Designing a minibinder against a DUF3221 domain protein

How can a small protein hold on to a surface made largely of loops? This site on a DUF3221 domain-containing protein from Paenibacillus mixes hydrophobic side chains with acidic, basic and neutral polar ones. A partner has to cover the greasy groups while compensating any charge or backbone polar group that it takes away from water.

Target sequence: MNKKIFKRGTAMHYQKVMLCILISMFIVAGCSNKDKKEEYPVYEGTVVYKTDQSDMYKLFVLQNISEEDLKKGNLEYFVKLAQDQPEASFYLVEKETYESIEVGQKVKITSGLDQLESFPPIRFVKRIEKIN

Starting binder, 84 residues: QLPSRIVPLFRQKDDGTFEYVGERTVDSPVRYPGEPEEPETVEATLKDGSKVTMPARRIPGADGKTYVRLVEPPEDEEVRRRFQ

This is the structural model for those sequences.
């Protein structure tokens, strides 16, 4: 009695199946996007340079630096080293943190999601820890 | 962790062309005022000396030099290797 419905539904059936597949992909992507907590990137490195300009306290951090290179103490040289270190960055910190951290200190930084676009970039700090 | 993009970085030479100098991590660099809406088209020099034209963003360096980074990472490793 209902064999006519089967015939009409063939093309629409495939279209609805394709739509459901697309919706499922959307749901998975949306679910991944909606349910995830914000995860902040973490960077580890050595403070190689400090600068204080207009009450902006910045720490320059490199991930790979030898003691010899650190002793050179030259901003231009550290920027050159940063060219080979994709994670190299300045970090904006509070004055008290700036004053507590010396050149040569190893740090672990939980960074904000935004950055000022320069080279090296300037990142914002959520948390900074001294490490040995 | 927030997915990071790693894009080729180029430095401007005196003749106005760009040479590859490395890579940089790009998280969310485009949220600040003054960022151009449209990327520039720049000519970059590959490691083998050949030249390519690609969309890029111009950024100032702390060393006083002009840099550009690609808007997006290269699609595959073979293309990326040609920069390195």
């Amino acid at each position: 009695m209902n064999k006519k419905i089967f015939k009409r539904g063939t093309a629409m059936h495939y279209q609805k199946v394709m739509l459901c597949i697309l919706i499922s992909m959307f749901i998975v992507a949306g679910c991944s996007n909606k349910d995830k907590k914000e995860e902040y990137p973490v960077y580890e490195g050595t403070v190689v340079y400090k600068t204080d300009q207009s009450d902006m306290y910045k720490l320059f951090v490199l991930q790979n630096i030898s003691e010899e290179d650190l002793k050179k103490g030259n901003l231009e040289y550290f920027v050159k080293l940063a060219q080979d270190q994709p994670e190299a960055s300045f970090y904006l910190v509070e004055k008290e943190t700036y004053e507590s951290i010396e050149v040569g200190q190893k740090v672990k930084i939980t960074s904000g999601l935004d950055q000022l676009e320069s080279f090296p970039p300037i990142r914002f700090v959520k948390r900074i820890e001294k490490i040995n | 962790q927030l997915p990071s993009r790693i894009v080729p970085l180029f430095r401007q030479k005196d003749d106005g062309t760009f040479e590859y100098v490395g890579e940089r991590t790009v998280d969310s660099p485009v949220r600040y005022p003054g960022e151009p809406e449209e990327p520039e088209t720049v000519e970059a020099t590959l490691k083998d000396g050949s030249k390519v034209t690609m969309p890029a963003r111009r950024i100032p360096g702390a060393d006083g030099k002009t840099y550009v980074r690609l808007v997006e990472p290269p699609e595959d490793e073979e293309v990326r290797r040609r920069f390195q």

All structures and binding effects described here are model predictions and should not be taken as experimental results. Each step alters the running best, initially the starting binder, and is compared with it.

Step 1. Binder G61 only grazes target F119, but both its neighbors form backbone hydrogen bonds with that residue. What does G to R at position 61 do? Prediction: The variant ranks lower and is set aside. The model cannot place it confidently on the target. A bulky side chain may crowd this close approach, or the backbone may need glycine's flexibility.

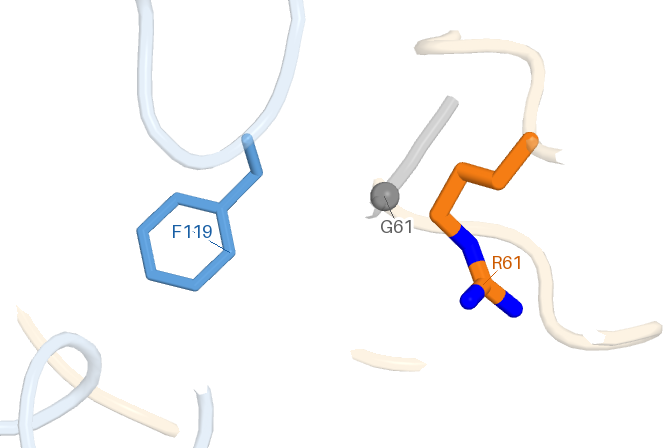
G to R at position 61 beside target F119, with the old side chain gray, the new one orange and target residues blue. Only one of the repeated predictions is pictured each time, with dashes for its possible hydrogen bonds; only those that persist from model to model count as bonds in the text.

Step 2. Binder S28 lies in a loop, in faint contact with target L113, D114 and Q115. How does S to P at position 28 fare? Prediction: Predicted affinity is about the same, and serine stays. The binder shifts on the target, and proline makes no stable contact. In this design, the position apparently has little to lose.

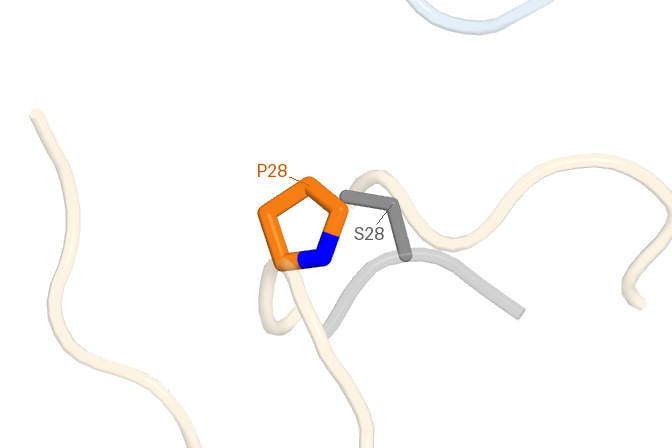
S to P at binder position 28.

Step 3. Binder D63, in another loop, rests against target V79 on a helix. What follows from D to S at position 63? Prediction: The substitution is predicted to impair binding and is not kept. No reliable pose emerges. The contact with valine does not explain a preference for an acid, though aspartate might help shape the binder's own loop.

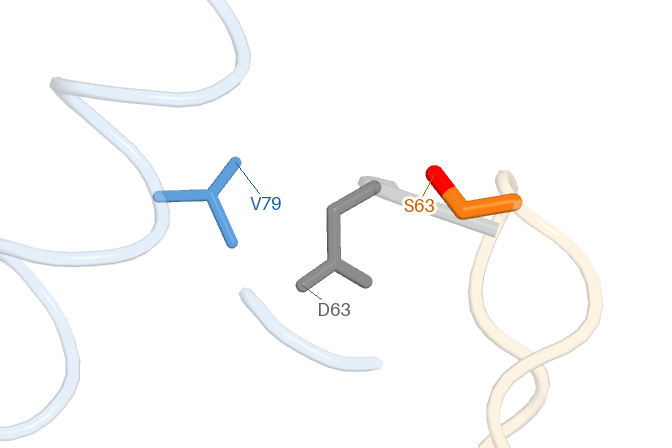
D to S at position 63, with target V79.

Step 4. Binder loop residue D27 forms a salt bridge with target R123. What is the effect of D to L at position 27? Prediction: Predicted affinity rises, and this becomes the running best. In a shifted pose, leucine nestles against target L113, Q115 and R123, and its backbone hydrogen-bonds to Q115. Elsewhere, binder R24 gains contact with target F119. Glutamine and arginine have nonpolar stems, and covering these together with L113 probably outweighs a salt bridge that must compete with water.

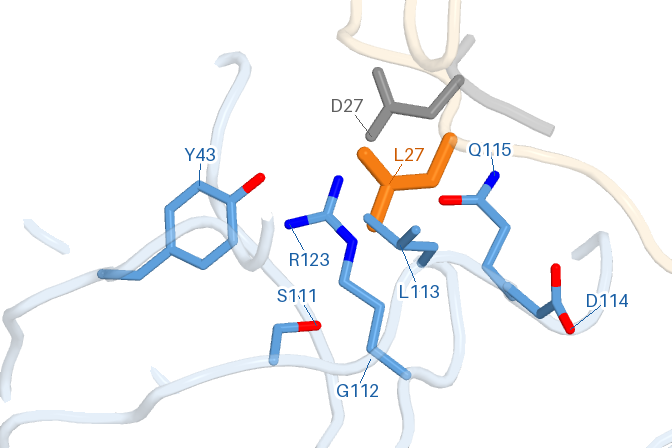
D to L at position 27, among target residues including L113, Q115 and R123.

Step 5. Binder S28 now makes backbone hydrogen bonds with target L113 and Q115. On the binder's fourth strand, P60 touches target S118 and bonds to the backbone of F119. How do S to K at position 28 and P to L at position 60 perform together? Prediction: The pair ranks higher, and both are carried forward. The pose moves again, with the backbone bonds at both positions preserved. Binder K28 lies against target D114, L60 gives up the S118 contact, and binder V30 meets target Q115. Lysine may suit its acidic neighbor, and leucine may relax the strand, but their contributions cannot be separated.

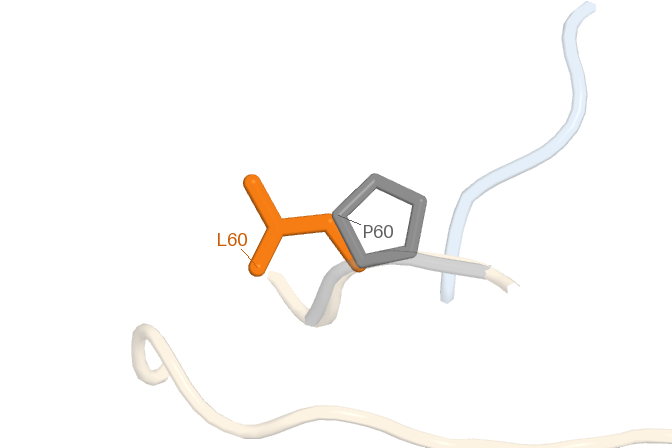
P to L at binder position 60.

Step 6. Binder L27 sits against target L113, Q115 and R123, while K28 touches D114 and bonds to the backbone of L113 and Q115. What happens with L to D at position 27 and K to P at position 28? Prediction: Predicted affinity falls sharply, so neither is kept. The binder repositions, with D27 regaining its salt bridge to target R123 and hydrogen-bonding to Y43, while P28 only skims L113. Binder T25 loses target E87, and binder P29 loses target E117. The new polar contacts seem a poor exchange for leucine's packing and the backbone bonds, which proline, lacking an amide hydrogen, cannot fully supply. Either substitution or both could be responsible.

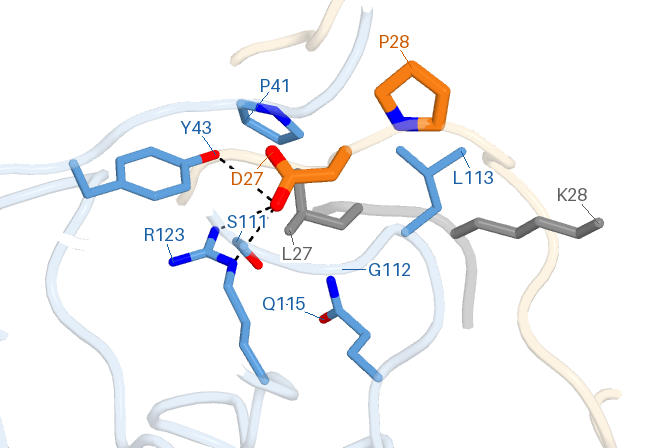
L to D at position 27 and K to P at position 28, near target Y43, L113, Q115 and R123.

Step 7. Two other binder loop residues are L2, which brushes target L113, and E75, which has no lasting target contact. Do L to P at position 2 and E to I at position 75 matter? Prediction: The ranking is essentially unchanged, and the running best stands. P2 settles against target L113, while I75 stays clear of the target. Binder E23 and T25 gain hydrogen bonds, but T25 loses target E87 and binder R24 loses target P121. These gains and losses may cancel.

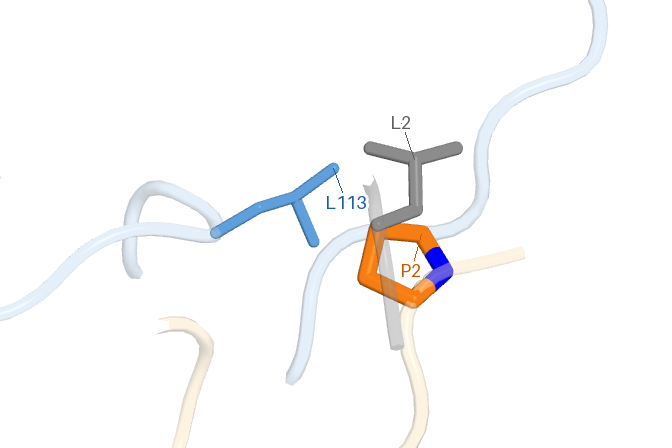
L to P at position 2, with target L113.

Step 8. Binder V21, on the second strand, leans on target Q83, whereas loop residue E38 has no consistent partner on the target. What comes of V to S at position 21 with E to L at position 38? Prediction: The combination is predicted to diminish binding greatly and is dropped. Its placement on the target is uncertain. Serine may be too polar for the spot beside Q83, or leucine may disturb the binder's loop; the pair does not reveal which.

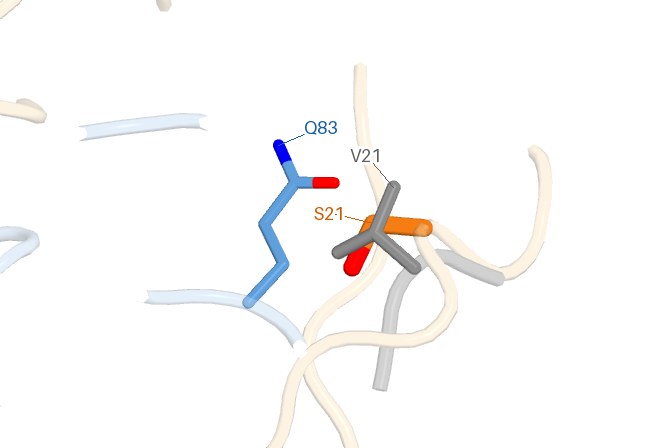
V to S at position 21, beside target Q83.

Step 9. Binder L27 still contacts target L113, Q115 and R123, with a backbone hydrogen bond to Q115. How does the design respond to L to P at position 27? Prediction: It ranks far lower, and leucine remains. The model finds no dependable pose. Although proline is nonpolar, its ring has less reach, restricts the backbone and removes the amide hydrogen, any of which could spoil the fit.

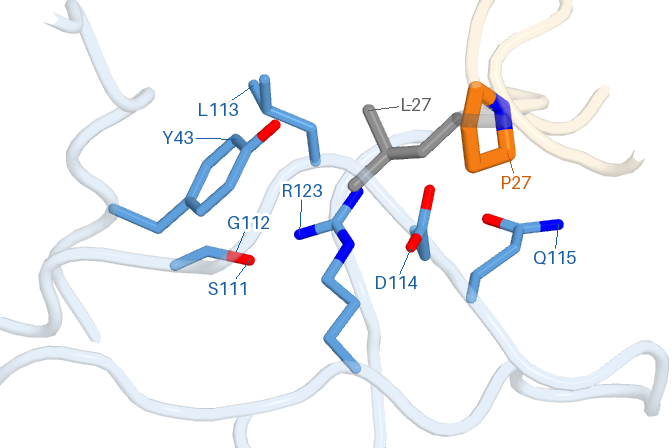
L to P at position 27, with target residues including L113, Q115 and R123.

Step 10. Binder T25, on the second strand, bonds to the backbone of target P86 and both touches and hydrogen-bonds to E87. What does T to R at position 25 bring? Prediction: The substitution is predicted to boost binding and enters the running best. Arginine keeps the P86 bond and the packing on E87, with which it now forms a salt bridge. Binder L27 also reaches target D114. The charge pairing plausibly outweighs any repulsion from nearby target R123.

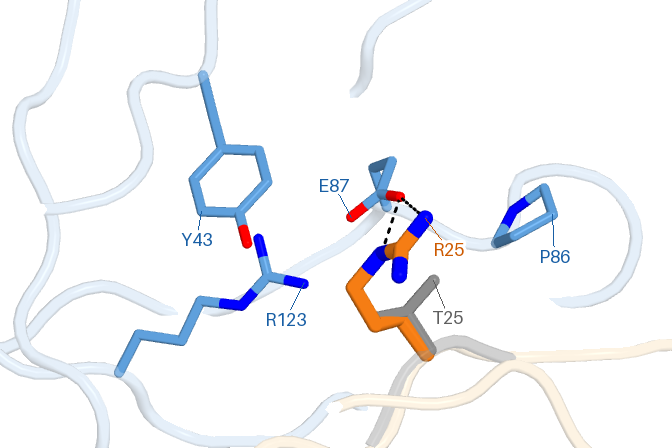
T to R at position 25, with target Y43, P86, E87 and R123.

Step 11. On the same strand, binder E23 lightly touches target Q83, Q85 and P86. What about E to R at position 23? Prediction: Predicted affinity holds level, and glutamate is retained. R23 makes a backbone hydrogen bond with target Q83 but no salt bridge. With neutral neighbors, the sign of the charge probably matters little.

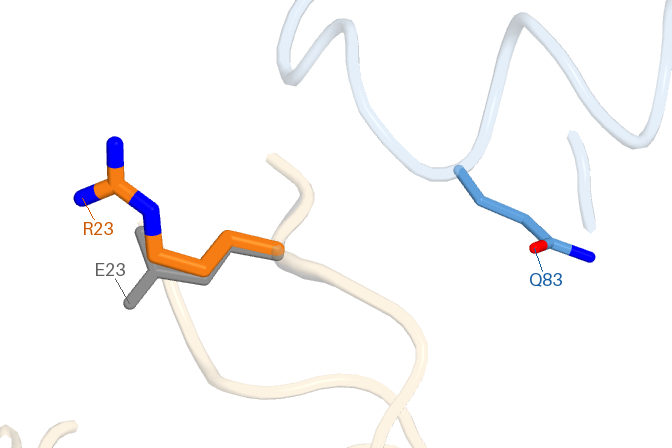
E to R at position 23, next to target Q83.

Step 12. Binder R69, on the fifth strand, forms a salt bridge with target E117. How does R to H at position 69 compare? Prediction: The two designs rank about equally, so the running best is unchanged. The shorter, mostly uncharged histidine scarcely reaches E117. This bridge seems dispensable, perhaps because binder R24 also pairs with that glutamate in the running best.

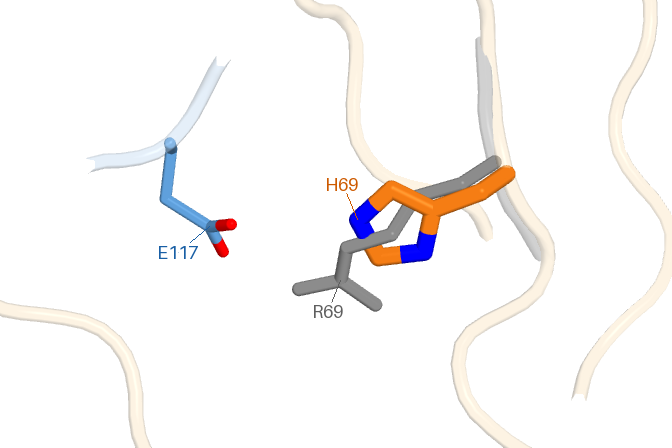
R to H at position 69, with target E117.

Step 13. Binder R11, on the first strand, now only grazes target Q83, while L27 contacts L113, D114, Q115 and R123. What results from R to K at position 11 and L to I at position 27? Prediction: Predicted affinity hardly moves, and neither is adopted. Despite a shift in pose, K11 stays marginal and isoleucine reproduces leucine's contacts, including the backbone bond to target Q115. Binder I6 also meets target P86. Position 27 appears to accept either branched hydrophobic side chain.

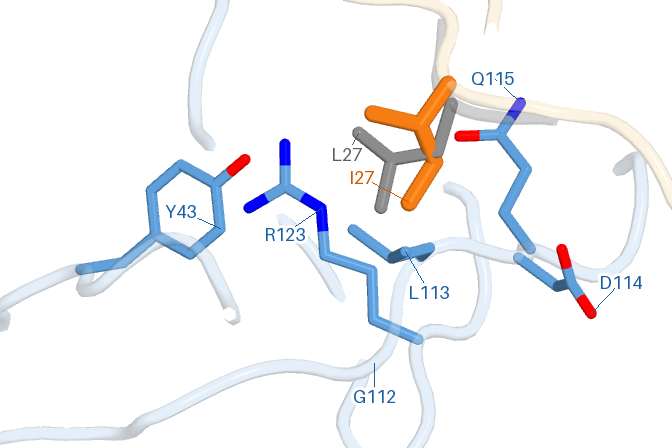
L to I at position 27, among target L113, D114, Q115 and R123.

Step 14. Binder K28 lies along target D114 and bonds to the backbone of L113 and Q115. What is the consequence of K to D at position 28? Prediction: Predicted affinity is much lower, and lysine stays. The pose changes, D28 holds no stable contact, and binder L27 loses target L113 and D114. New contacts from binder L2 and Y32 apparently fail to compensate. Since serine could make the same backbone bonds as lysine, repulsion between aspartate and target D114 is a likely cause.

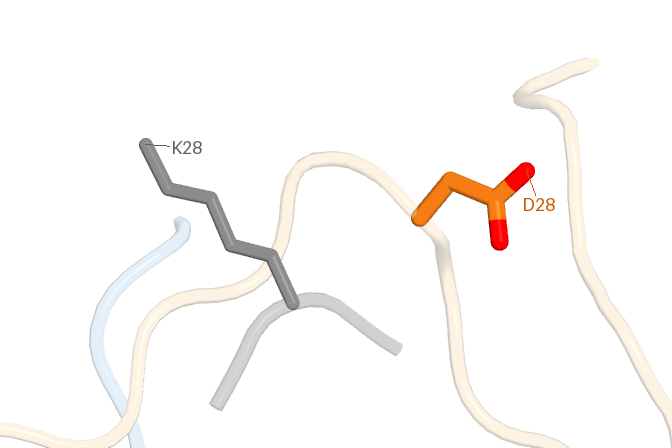
K to D at binder position 28.

Step 15. On the binder's first strand, L9 packs against target F119 and R11 brushes Q83. Where do L to Y at position 9 and R to K at position 11 leave the design? Prediction: It ranks much as before and is not carried forward. Tyrosine maintains the F119 contact, while lysine drifts off the target. Binder V21 trades target Q83 for F119, binder I59 loses F119, and binder R24 swaps a hydrogen bond to target S118 for one to A82. The aromatic ring seems to redistribute packing without adding to it.

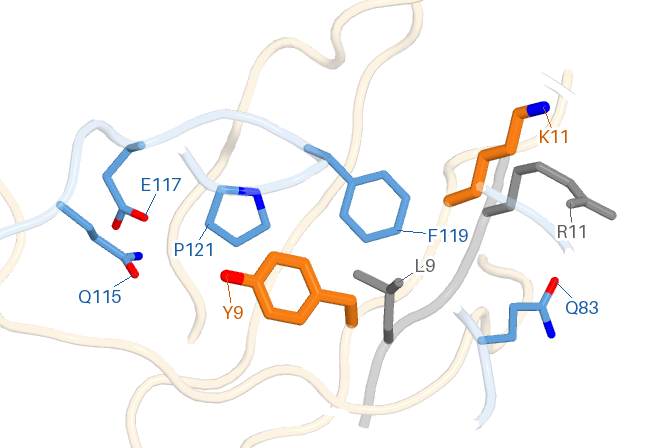
L to Y at position 9 and R to K at position 11, with target residues including Q83 and F119.

Step 16. Binder V21 rests on target Q83 in the running best. What does V to A at position 21 do on its own? Prediction: There is no clear change in predicted affinity, and valine is kept. Alanine still touches Q83, although binder Y67 loses its hydrogen bond to that residue. Smaller size alone is therefore unlikely to explain step 8, leaving serine's polarity or the substitution at position 38 as candidates.

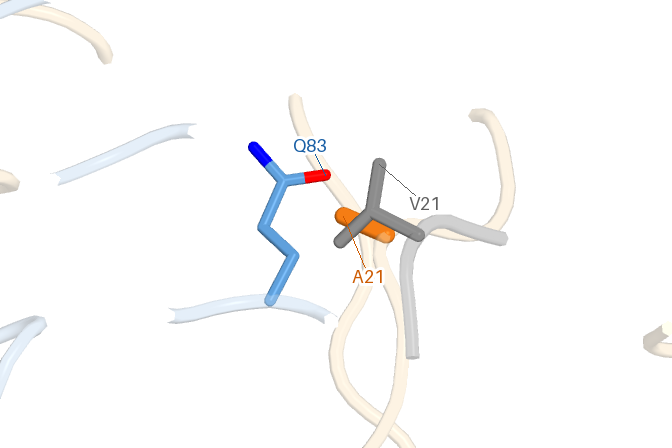
V to A at position 21, beside target Q83.

The best design overall comes from step 10 and ranks far higher than the start, with a confidently modelled interface. It carries T to R at position 25, D to L at position 27, S to K at position 28 and P to L at position 60.

Final binder: QLPSRIVPLFRQKDDGTFEYVGERRVLKPVRYPGEPEEPETVEATLKDGSKVTMPARRILGADGKTYVRLVEPPEDEEVRRRFQ

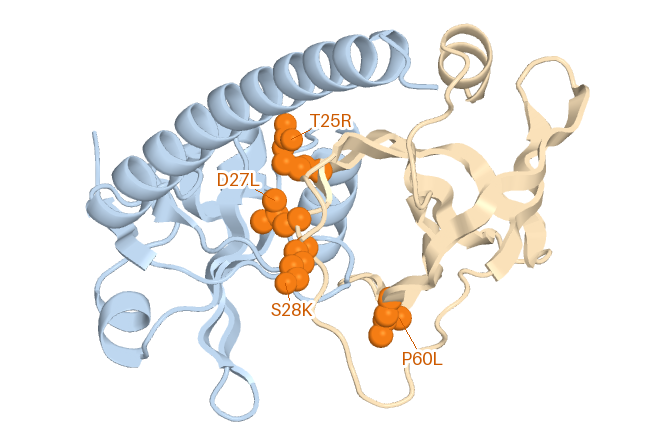
The final complex, with the target pale blue, the binder pale orange and the side chains that differ from the start as orange spheres.

The predictions favor a binder that follows the target loop from L113 to F119 with backbone hydrogen bonds, made here by binder positions 27, 28, 30, 60 and 62. Position 27 does best with leucine or isoleucine against target L113, Q115 and R123. Lysine at 28 suits target D114, though its gain is seen only together with leucine at 60, and arginine at 25 is favored opposite target E87. Binder L9, R24, I59 and Y67 surround target F119, and glycine at 61 and aspartate at 63 are worth preserving.

Positions 11, 23 and 69 appear more forgiving, as do tyrosine at 9 and alanine at 21. The predictions argue against aspartate or proline at 27, aspartate at 28, arginine at 61 and serine at 63. Proline at 28 is suspect once that residue bonds to the target backbone, as is serine at 21 combined with leucine at 38.